The target is peptide deformylase.

Target sequence: MAKLPILEFPDERLRTKAAPVDSVDDAVRQLVDDMFETMYAARGIGLAATQVDVHRRVIVMDISDDQSQPLVLINPEYTPLGEERQPMQEGCLSVPEYYAEVPRALRVRLKALDRDGQPYELEADGLLAHCIQHEHDHLEGVLFVDYLSALKRERVMKKMQKRHKLLQEA

Starting minibinder sequence: ESPLERAIRAAERVLENGASEDGVAALMRFLHETRPAVLYQFLVERGLPGTNPEIAESMLEFLREKAQ

Predicted structure:
């Protein structure tokens, strides 16, 4: 397993739409394993392949408190259950130390493939539903900051520019 | 001492020090580094209400409930 570099906003590669996985083979399983190692090392609860410059429809998640419930989403599709939307605070490994409210569906039905290529479905609410929608956006080249006002996005951009300048000077 | 107990003590320290913007940010960074799922659960269930003291108090209450 290897840690992969995580792309940070405003890197344009974050805007790439991911291609479907045709077959869940050993290369895809290796990507999944590398993504879990990357996510856990960065203290994330979700990571999309787009964030590590791999443009395949692969998501890894673990919303458990002890990193004991890994979830793999390959070729994920979700459907909102009902019209109710709830604004919730979001953060992202690609936009570190910034949190903002984003309205998401309260509940979703997910369809995806697991690590072995087997289809599964689940109904999600709460943090899990929110995370599914957040990570699925990454596969479409959408970041949570895209939901913010122009003024808030500008503040995020300045924060990221300052961060990247400091990291380059180290 | 458990990671959750350490988070509780960190939140208490932030409140004792006046719950500054920097203090609250440091607490959120600490939770992200040690208990990321707890941070995101807090964000979903409680949000970031009001002033920095209100955020710190809300977070302390949430962490204490988690520890029970």
């Amino acid at each position: 397993m290897a840690k992969l570099p995580i792309l940070e906003f405003p890197d344009e590669r974050l805007r790439t739409k991911a291609a479907p996985v045709d077959s869940v083979d050993d290369a895809v399983r290796q990507l999944v394993d590398d993504m879990f190692e990357t996510m856990y090392a960065a203290r994330g609860i979700g990571l999309a392949a787009t964030q590590v410059d791999v443009h395949r429809r692969v998501i890894v998640m673990d919303i458990s408190d002890d990193q004991s419930q890994p979830l793999v989403l390959i070729n994920p599709e979700y459907t909102p259950l009902g019209e109710e939307r709830q604004p919730m605070q979001e953060g992202c490994l690609s936009v570190p130390e910034y949190y903002a409210e984003v309205p998401r569906a309260l509940r979703v039905r997910l369809k995806a493939l697991d690590r072995d290529g087997q289809p599964y479905e689940l109904e999600a609410d709460g943090l899990l539903a929110h995370c599914i929608q957040h990570e699925h956006d990454h596969l479409e080249g959408v970041l949570f900051v895209d939901y913010l006002s122009a003024l808030k996005r500008e503040r995020v951009m300045k924060k990221m520019q300052k961060r990247h300048k400091l990291l380059q000077e180290a | 001492e458990s990671p959750l107990e350490r988070a509780i003590r960190a939140a208490e320290r932030v409140l004792e020090n006046g719950a500054s913007e920097d203090g609250v940010a440091a607490l959120m960074r600490f939770l992200h580094e040690t208990r990321p799922a707890v941070l995101y659960q807090f964000l979903v269930e409680r949000g970031l209400p009001g002033t920095n003291p209100e955020i710190a108090e809300s977070m302390l209450e949430f962490l204490r409930e988690k520890a029970q």

All structures here, and all gains, losses and unchanged outcomes, are computed estimates rather than measurements.

The first variant changes the binder's E to S at position 33, L to I at position 39 and L to I at position 43, and is predicted to weaken binding greatly. In the starting design, E33 in helix 2 hydrogen bonds through its backbone to target R43. In helix 3, L39 only grazes target Y99, while L43 rests against target Q89 and Y99. The variant cannot be placed reliably on the target, so its contacts are unknown, and the starting design remains the current lead.

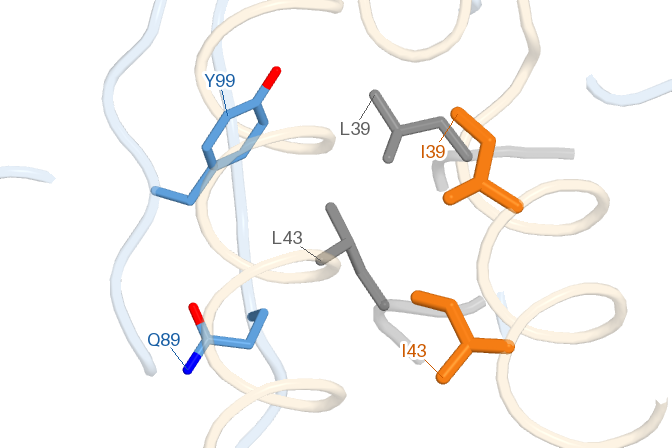
L to I at positions 39 and 43, overlaid on the earlier pose near target Q89 and Y99, with old side chains gray, new ones orange and target residues blue. Here and below, any dashes link polar atoms that lie close in one sampled model; a bond that most other predictions lack is treated as absent in the text.

On its own, L to I at position 43 is also expected to hurt badly. The leucine's packing against target Q89 and Y99 gives way to an uncertain pose. Isoleucine is just as large and similarly hydrophobic, but it branches closer to the backbone, which suggests that shape matters here. This edit could account for the previous loss without either of its companions.

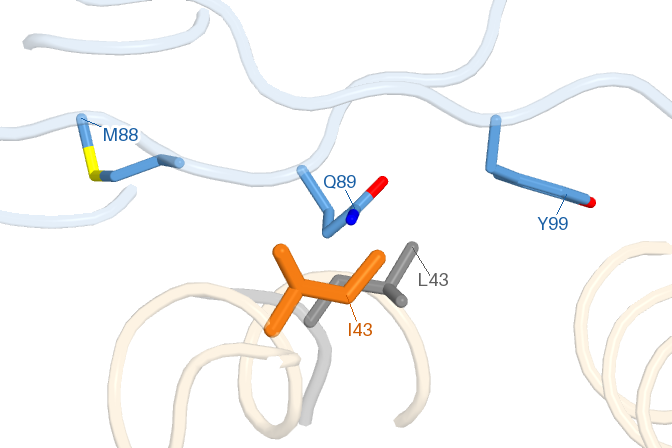
L to I at position 43, beside target M88, Q89 and Y99.

Pairing R to F at position 29 with E to R at position 33 is predicted to weaken binding sharply. In the current lead, binder R29 packs against target E97 and forms a salt bridge with it, a charge pairing that phenylalanine cannot supply. Arginine at position 33 would also bring a positive charge near target R43. Either effect may contribute, but no dependable pose emerges to show it.

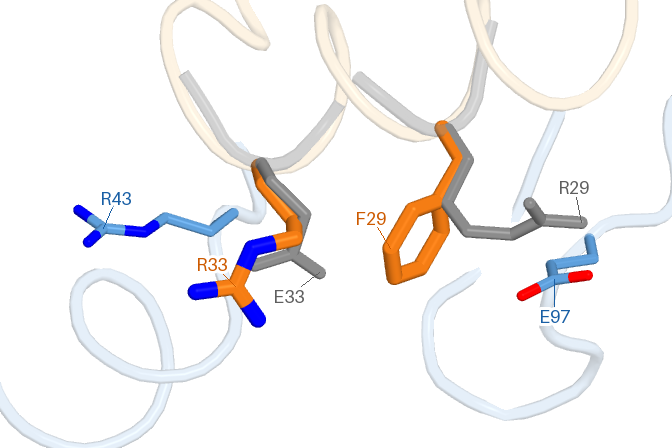
R to F at position 29 and E to R at position 33, overlaid on the earlier pose with target R43 and E97.

With M to W at position 28, a large loss of binding is predicted. The binder's flexible methionine lies against target Y99, whereas the tryptophan variant has no well-defined placement. An aromatic ring can be a good neighbor for tyrosine, but tryptophan's rigid, fused rings may be too bulky for this space.

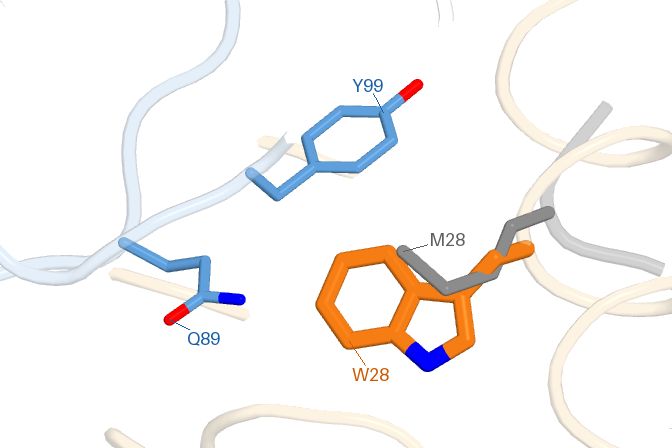
M to W at position 28, near target Q89 and Y99.

The next variant combines R to K at position 29, Y to I at position 40 and L to F at position 43, and is expected to hurt severely. Lysine keeps the charge that pairs with target E97, though with different reach. Isoleucine removes the ring that binder Y40 sets against target I45, G91 and L127, and phenylalanine adds bulk where leucine meets target Q89 and Y99. The resulting pose is uncertain, and the loss cannot be assigned to any one edit.

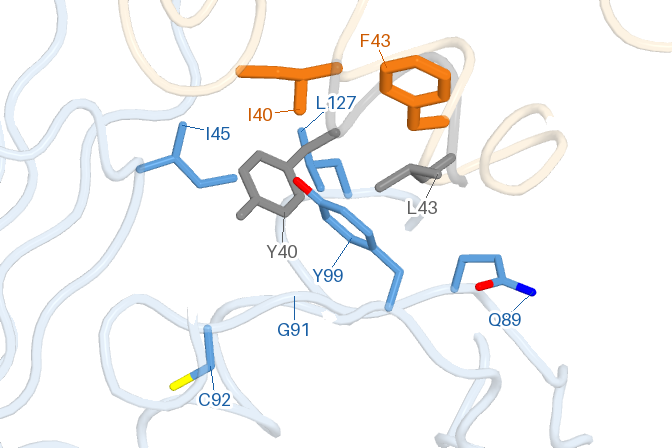
Y to I at position 40 and L to F at position 43, overlaid on the earlier pose among target I45, Q89, G91, Y99 and L127.

Changing E to M at position 33, A to T at position 37 and L to I at position 43 is predicted to weaken binding substantially. Binder A37 only brushes target I45, I63, S64, D65 and L127, and without a trustworthy pose we cannot tell whether threonine reaches further. Because the edit at position 43 is damaging alone, this variant says little about the other two.

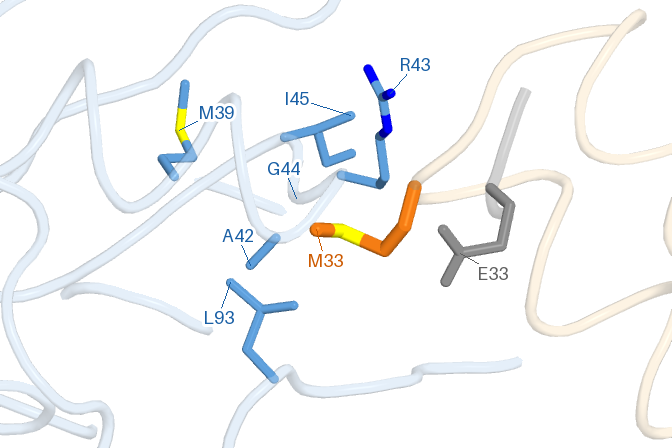
E to M at position 33, overlaid on the earlier pose near target A42, R43, G44 and I45.

A single edit, L to S at position 43, is expected to hurt a great deal. Small, polar serine probably cannot cover the surface that leucine covers on target Q89 and Y99, and the model finds no convincing arrangement for the complex. Read alongside the isoleucine result, this suggests that the site needs both hydrophobic bulk and a particular shape.

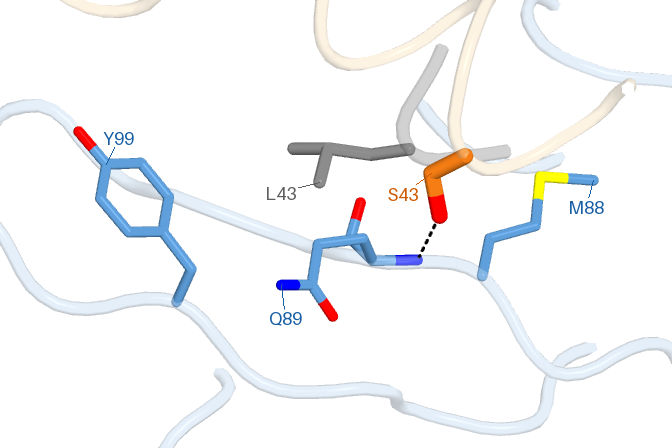
L to S at position 43, beside target M88, Q89 and Y99.

Together, E to D at position 33 and A to E at position 37 are predicted to weaken binding greatly. Aspartate keeps the charge near target R43 but is less favorable in a helix, so it might disturb the backbone hydrogen bond. Glutamate at position 37 would put a negative charge close to target D65. Repulsion is a plausible explanation, although the edits are not separated and the new pose is unresolved.

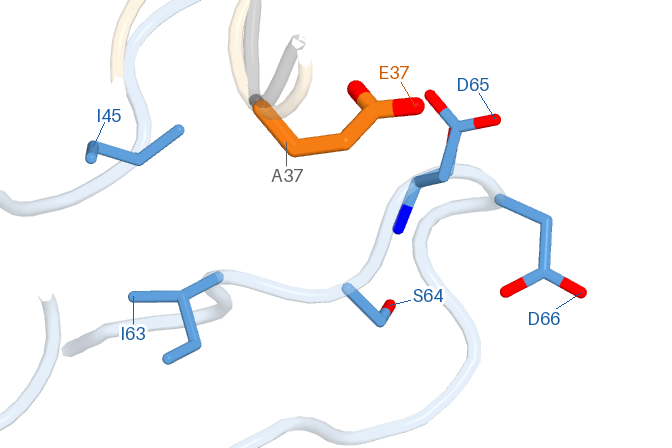
A to E at position 37, overlaid on the earlier pose near target I45, I63, S64, D65 and D66.

A variant with H to F at position 32 and E to Q at position 33 is expected to hurt, though less than the preceding ones. Binder H32 lies against target R43 and hydrogen bonds to its backbone. Phenylalanine offers a ring without the nitrogens needed for such a bond, while glutamine removes a negative charge near the arginine. Lost polar interactions may explain the decline, but the variant's own contacts cannot be established.

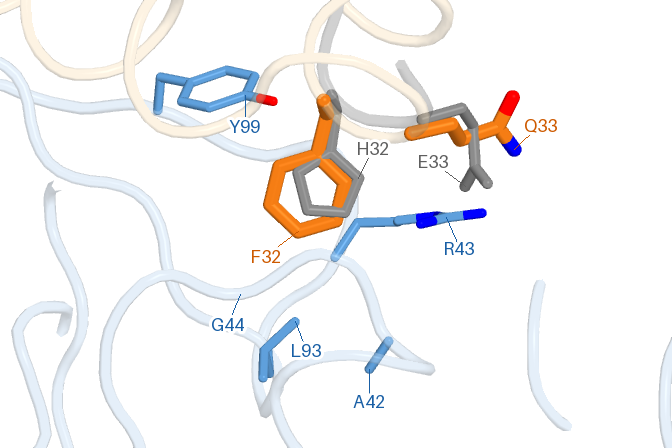
H to F at position 32 and E to Q at position 33, overlaid on the earlier pose with target A42, R43, L93 and Y99.

For Y to I at position 40 with V to A at position 44, the prediction is much weaker binding. Both original binder residues touch target L127, and Y40 also meets target I45 and G91. Shrinking both side chains probably leaves this largely nonpolar patch underfilled, though there is no reliable pose to confirm it.

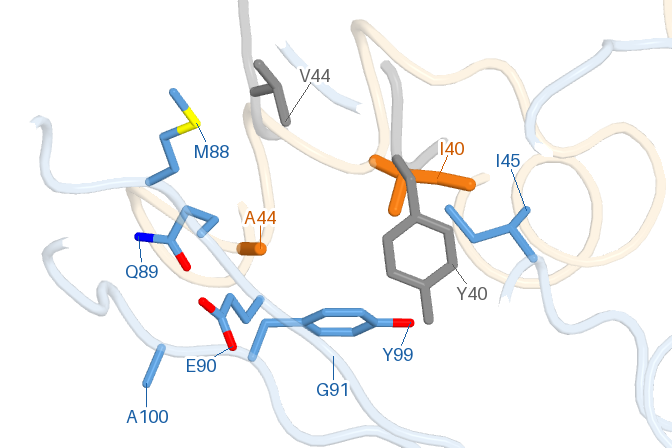
Y to I at position 40 and V to A at position 44, overlaid on the earlier pose near target I45, M88, Q89 and G91.

Combining M to F at position 28, A to V at position 37 and Y to H at position 40 is predicted to strengthen binding greatly. Binder F28 keeps the contact with target Y99, and its single ring may fit where tryptophan does not. V37 packs against target I45, I63, S64 and D65, which alanine only skims, adding bulk without charge. H40 retains tyrosine's contacts with target I45, G91 and L127 using a smaller ring.

The neighbors adjust too: binder H32 moves its hydrogen bond from the backbone of target R43 to that of A42, and binder V44 loses its packing against target L127. The fuller contact at position 37 is an appealing explanation, but no variant isolates it. All three edits are carried forward as the current lead.

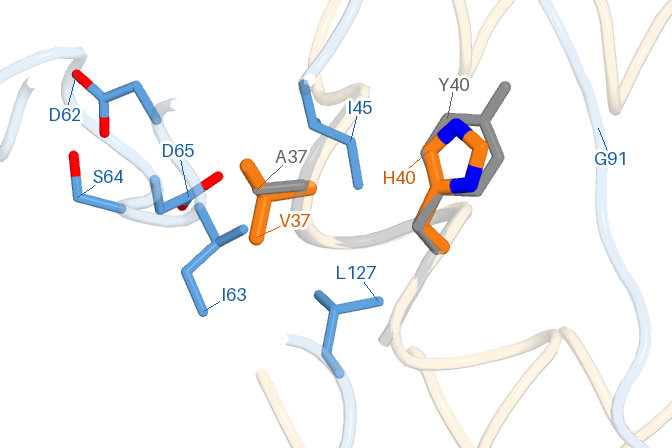
A to V at position 37 and Y to H at position 40, among target I45, I63, S64, D65, G91 and L127.

On this background, V to I at position 44 is expected to help. Valine scarcely reaches target M88 and L127, whereas isoleucine settles against both and against target H130. Its extra carbon appears to close a gap over a largely hydrophobic surface. Since it is the only edit, the gain can be credited to it, and it joins the current lead.

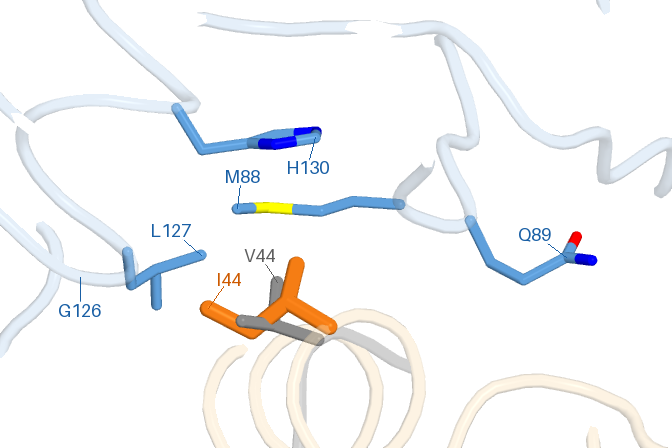
V to I at position 44, near target M88, G126, L127 and H130.

Changing P to R at position 53 and A to V at position 56 is predicted to strengthen binding. Both positions lie in binder helix 4 and have no persistent contact with the target before or after, so contacts do not explain the gain. An effect on the binder's own fold is possible. Both edits pass into the current lead.

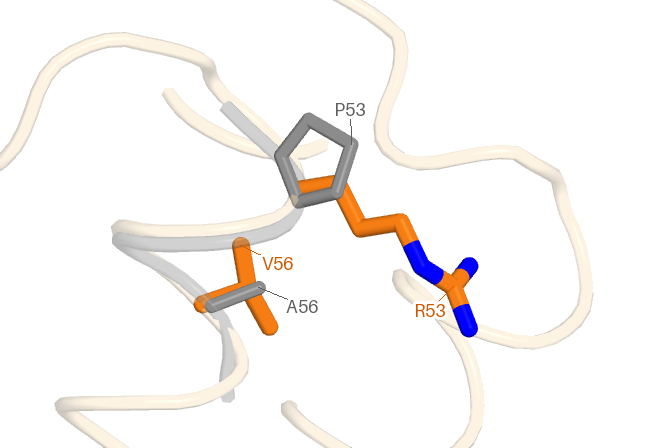
P to R at position 53 and A to V at position 56, with no target residue close enough to draw.

The edit P to D at position 36 is expected to hurt heavily. The binder's proline sits at the start of helix 3 and presses against target R43. Aspartate might look like a natural partner for arginine, yet the variant has no credible bound pose. Proline's ring may provide packing and backbone restraint that an opposite charge cannot replace.

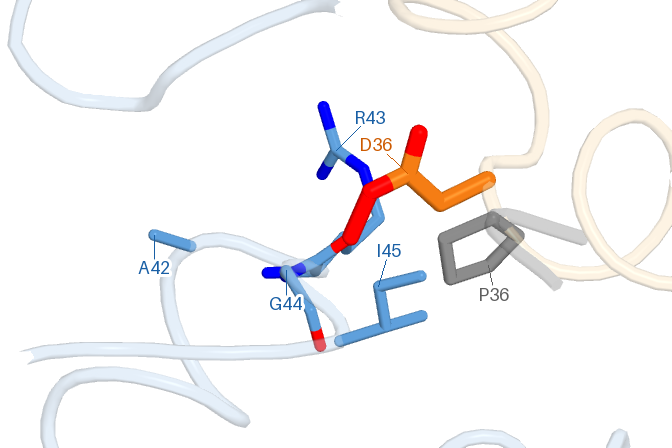
P to D at position 36, beside target A42, R43, G44 and I45.

Another variant makes the edits F to M at position 28, L to Y at position 39 and I to V at position 44, and binding is predicted to weaken sharply. In the current lead, binder F28 meets target Y99, and I44 now contacts target M88, G126, L127 and H130. Returning to valine presumably surrenders some of that packing, while tyrosine at position 39 may crowd target Y99, which leucine hardly touches. The new pose is uncertain, as is each edit's share of the loss.

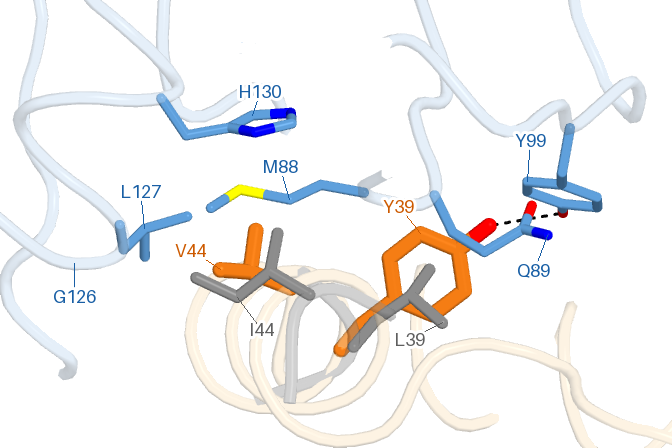
I to V at position 44 and L to Y at position 39, near target M88, Y99, L127 and H130.

With G to E at position 23 and T to S at position 51, predicted binding is essentially unchanged. These binder positions, in helix 2 and a loop respectively, make no lasting target contact in either form. Binder H40 loses its packing against target G91, with no evident net cost. The current lead is kept without these edits.

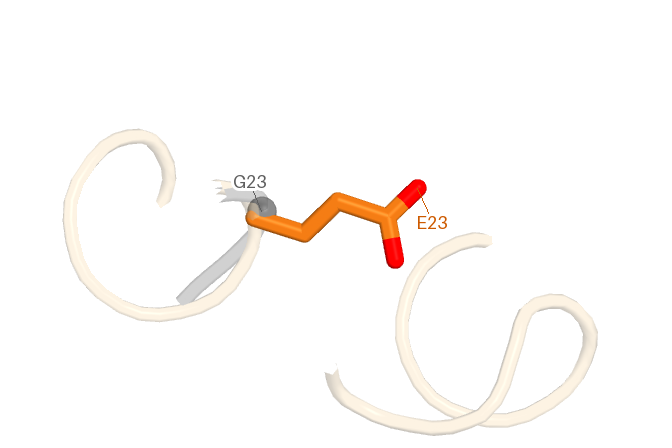
G to E at position 23, with no target residue close enough to draw.

The best design overall carries F28, V37, H40, I44, R53 and V56, and is predicted to bind far more strongly than the starting design.

Final sequence: ESPLERAIRAAERVLENGASEDGVAALFRFLHETRPVVLHQFLIERGLPGTNREIVESMLEFLREKAQ

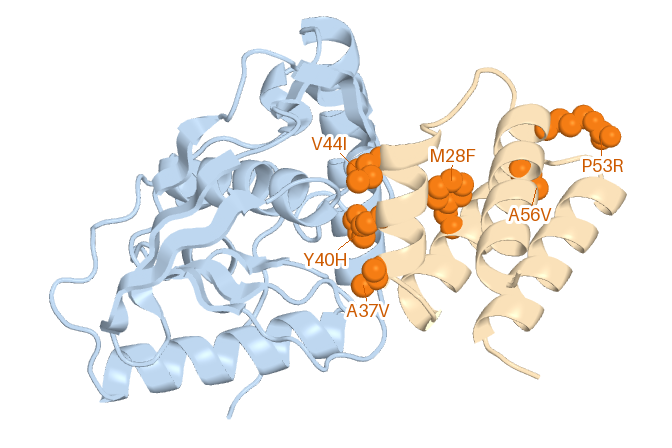
The whole final complex, with the target pale blue, the binder pale orange and side chains that differ from the start shown as orange spheres.

For this target, the predictions favor a binder whose helix 3 presents closely fitted, mostly nonpolar side chains. The clearest evidence supports leucine at position 43 against target Q89 and Y99, isoleucine at 44 against target M88, G126, L127 and H130, and proline at 36 against target R43. Three more residues are favored as a group: phenylalanine at 28 on target Y99, valine at 37 beside the target loop from I63 to D65, and histidine at 40 against target I45, G91 and L127.

Around this packing, the favored design keeps salt bridges from binder R29 to target E97 and from binder R35 to target D65. Binder H32 hydrogen bonds to the backbone of target A42, and the backbones of binder E33 and T34 bond to target R43. Away from the interface, binder R53 and V56 are favored as a pair for reasons that remain unclear.

The predictions argue most directly against isoleucine or serine at binder position 43, tryptophan at 28 and aspartate at 36. With less certainty, because the edits come in combinations, they also discourage a negative charge at 37, isoleucine at 40, alanine at 44, and phenylalanine in place of the polar side chains at 29 and 32.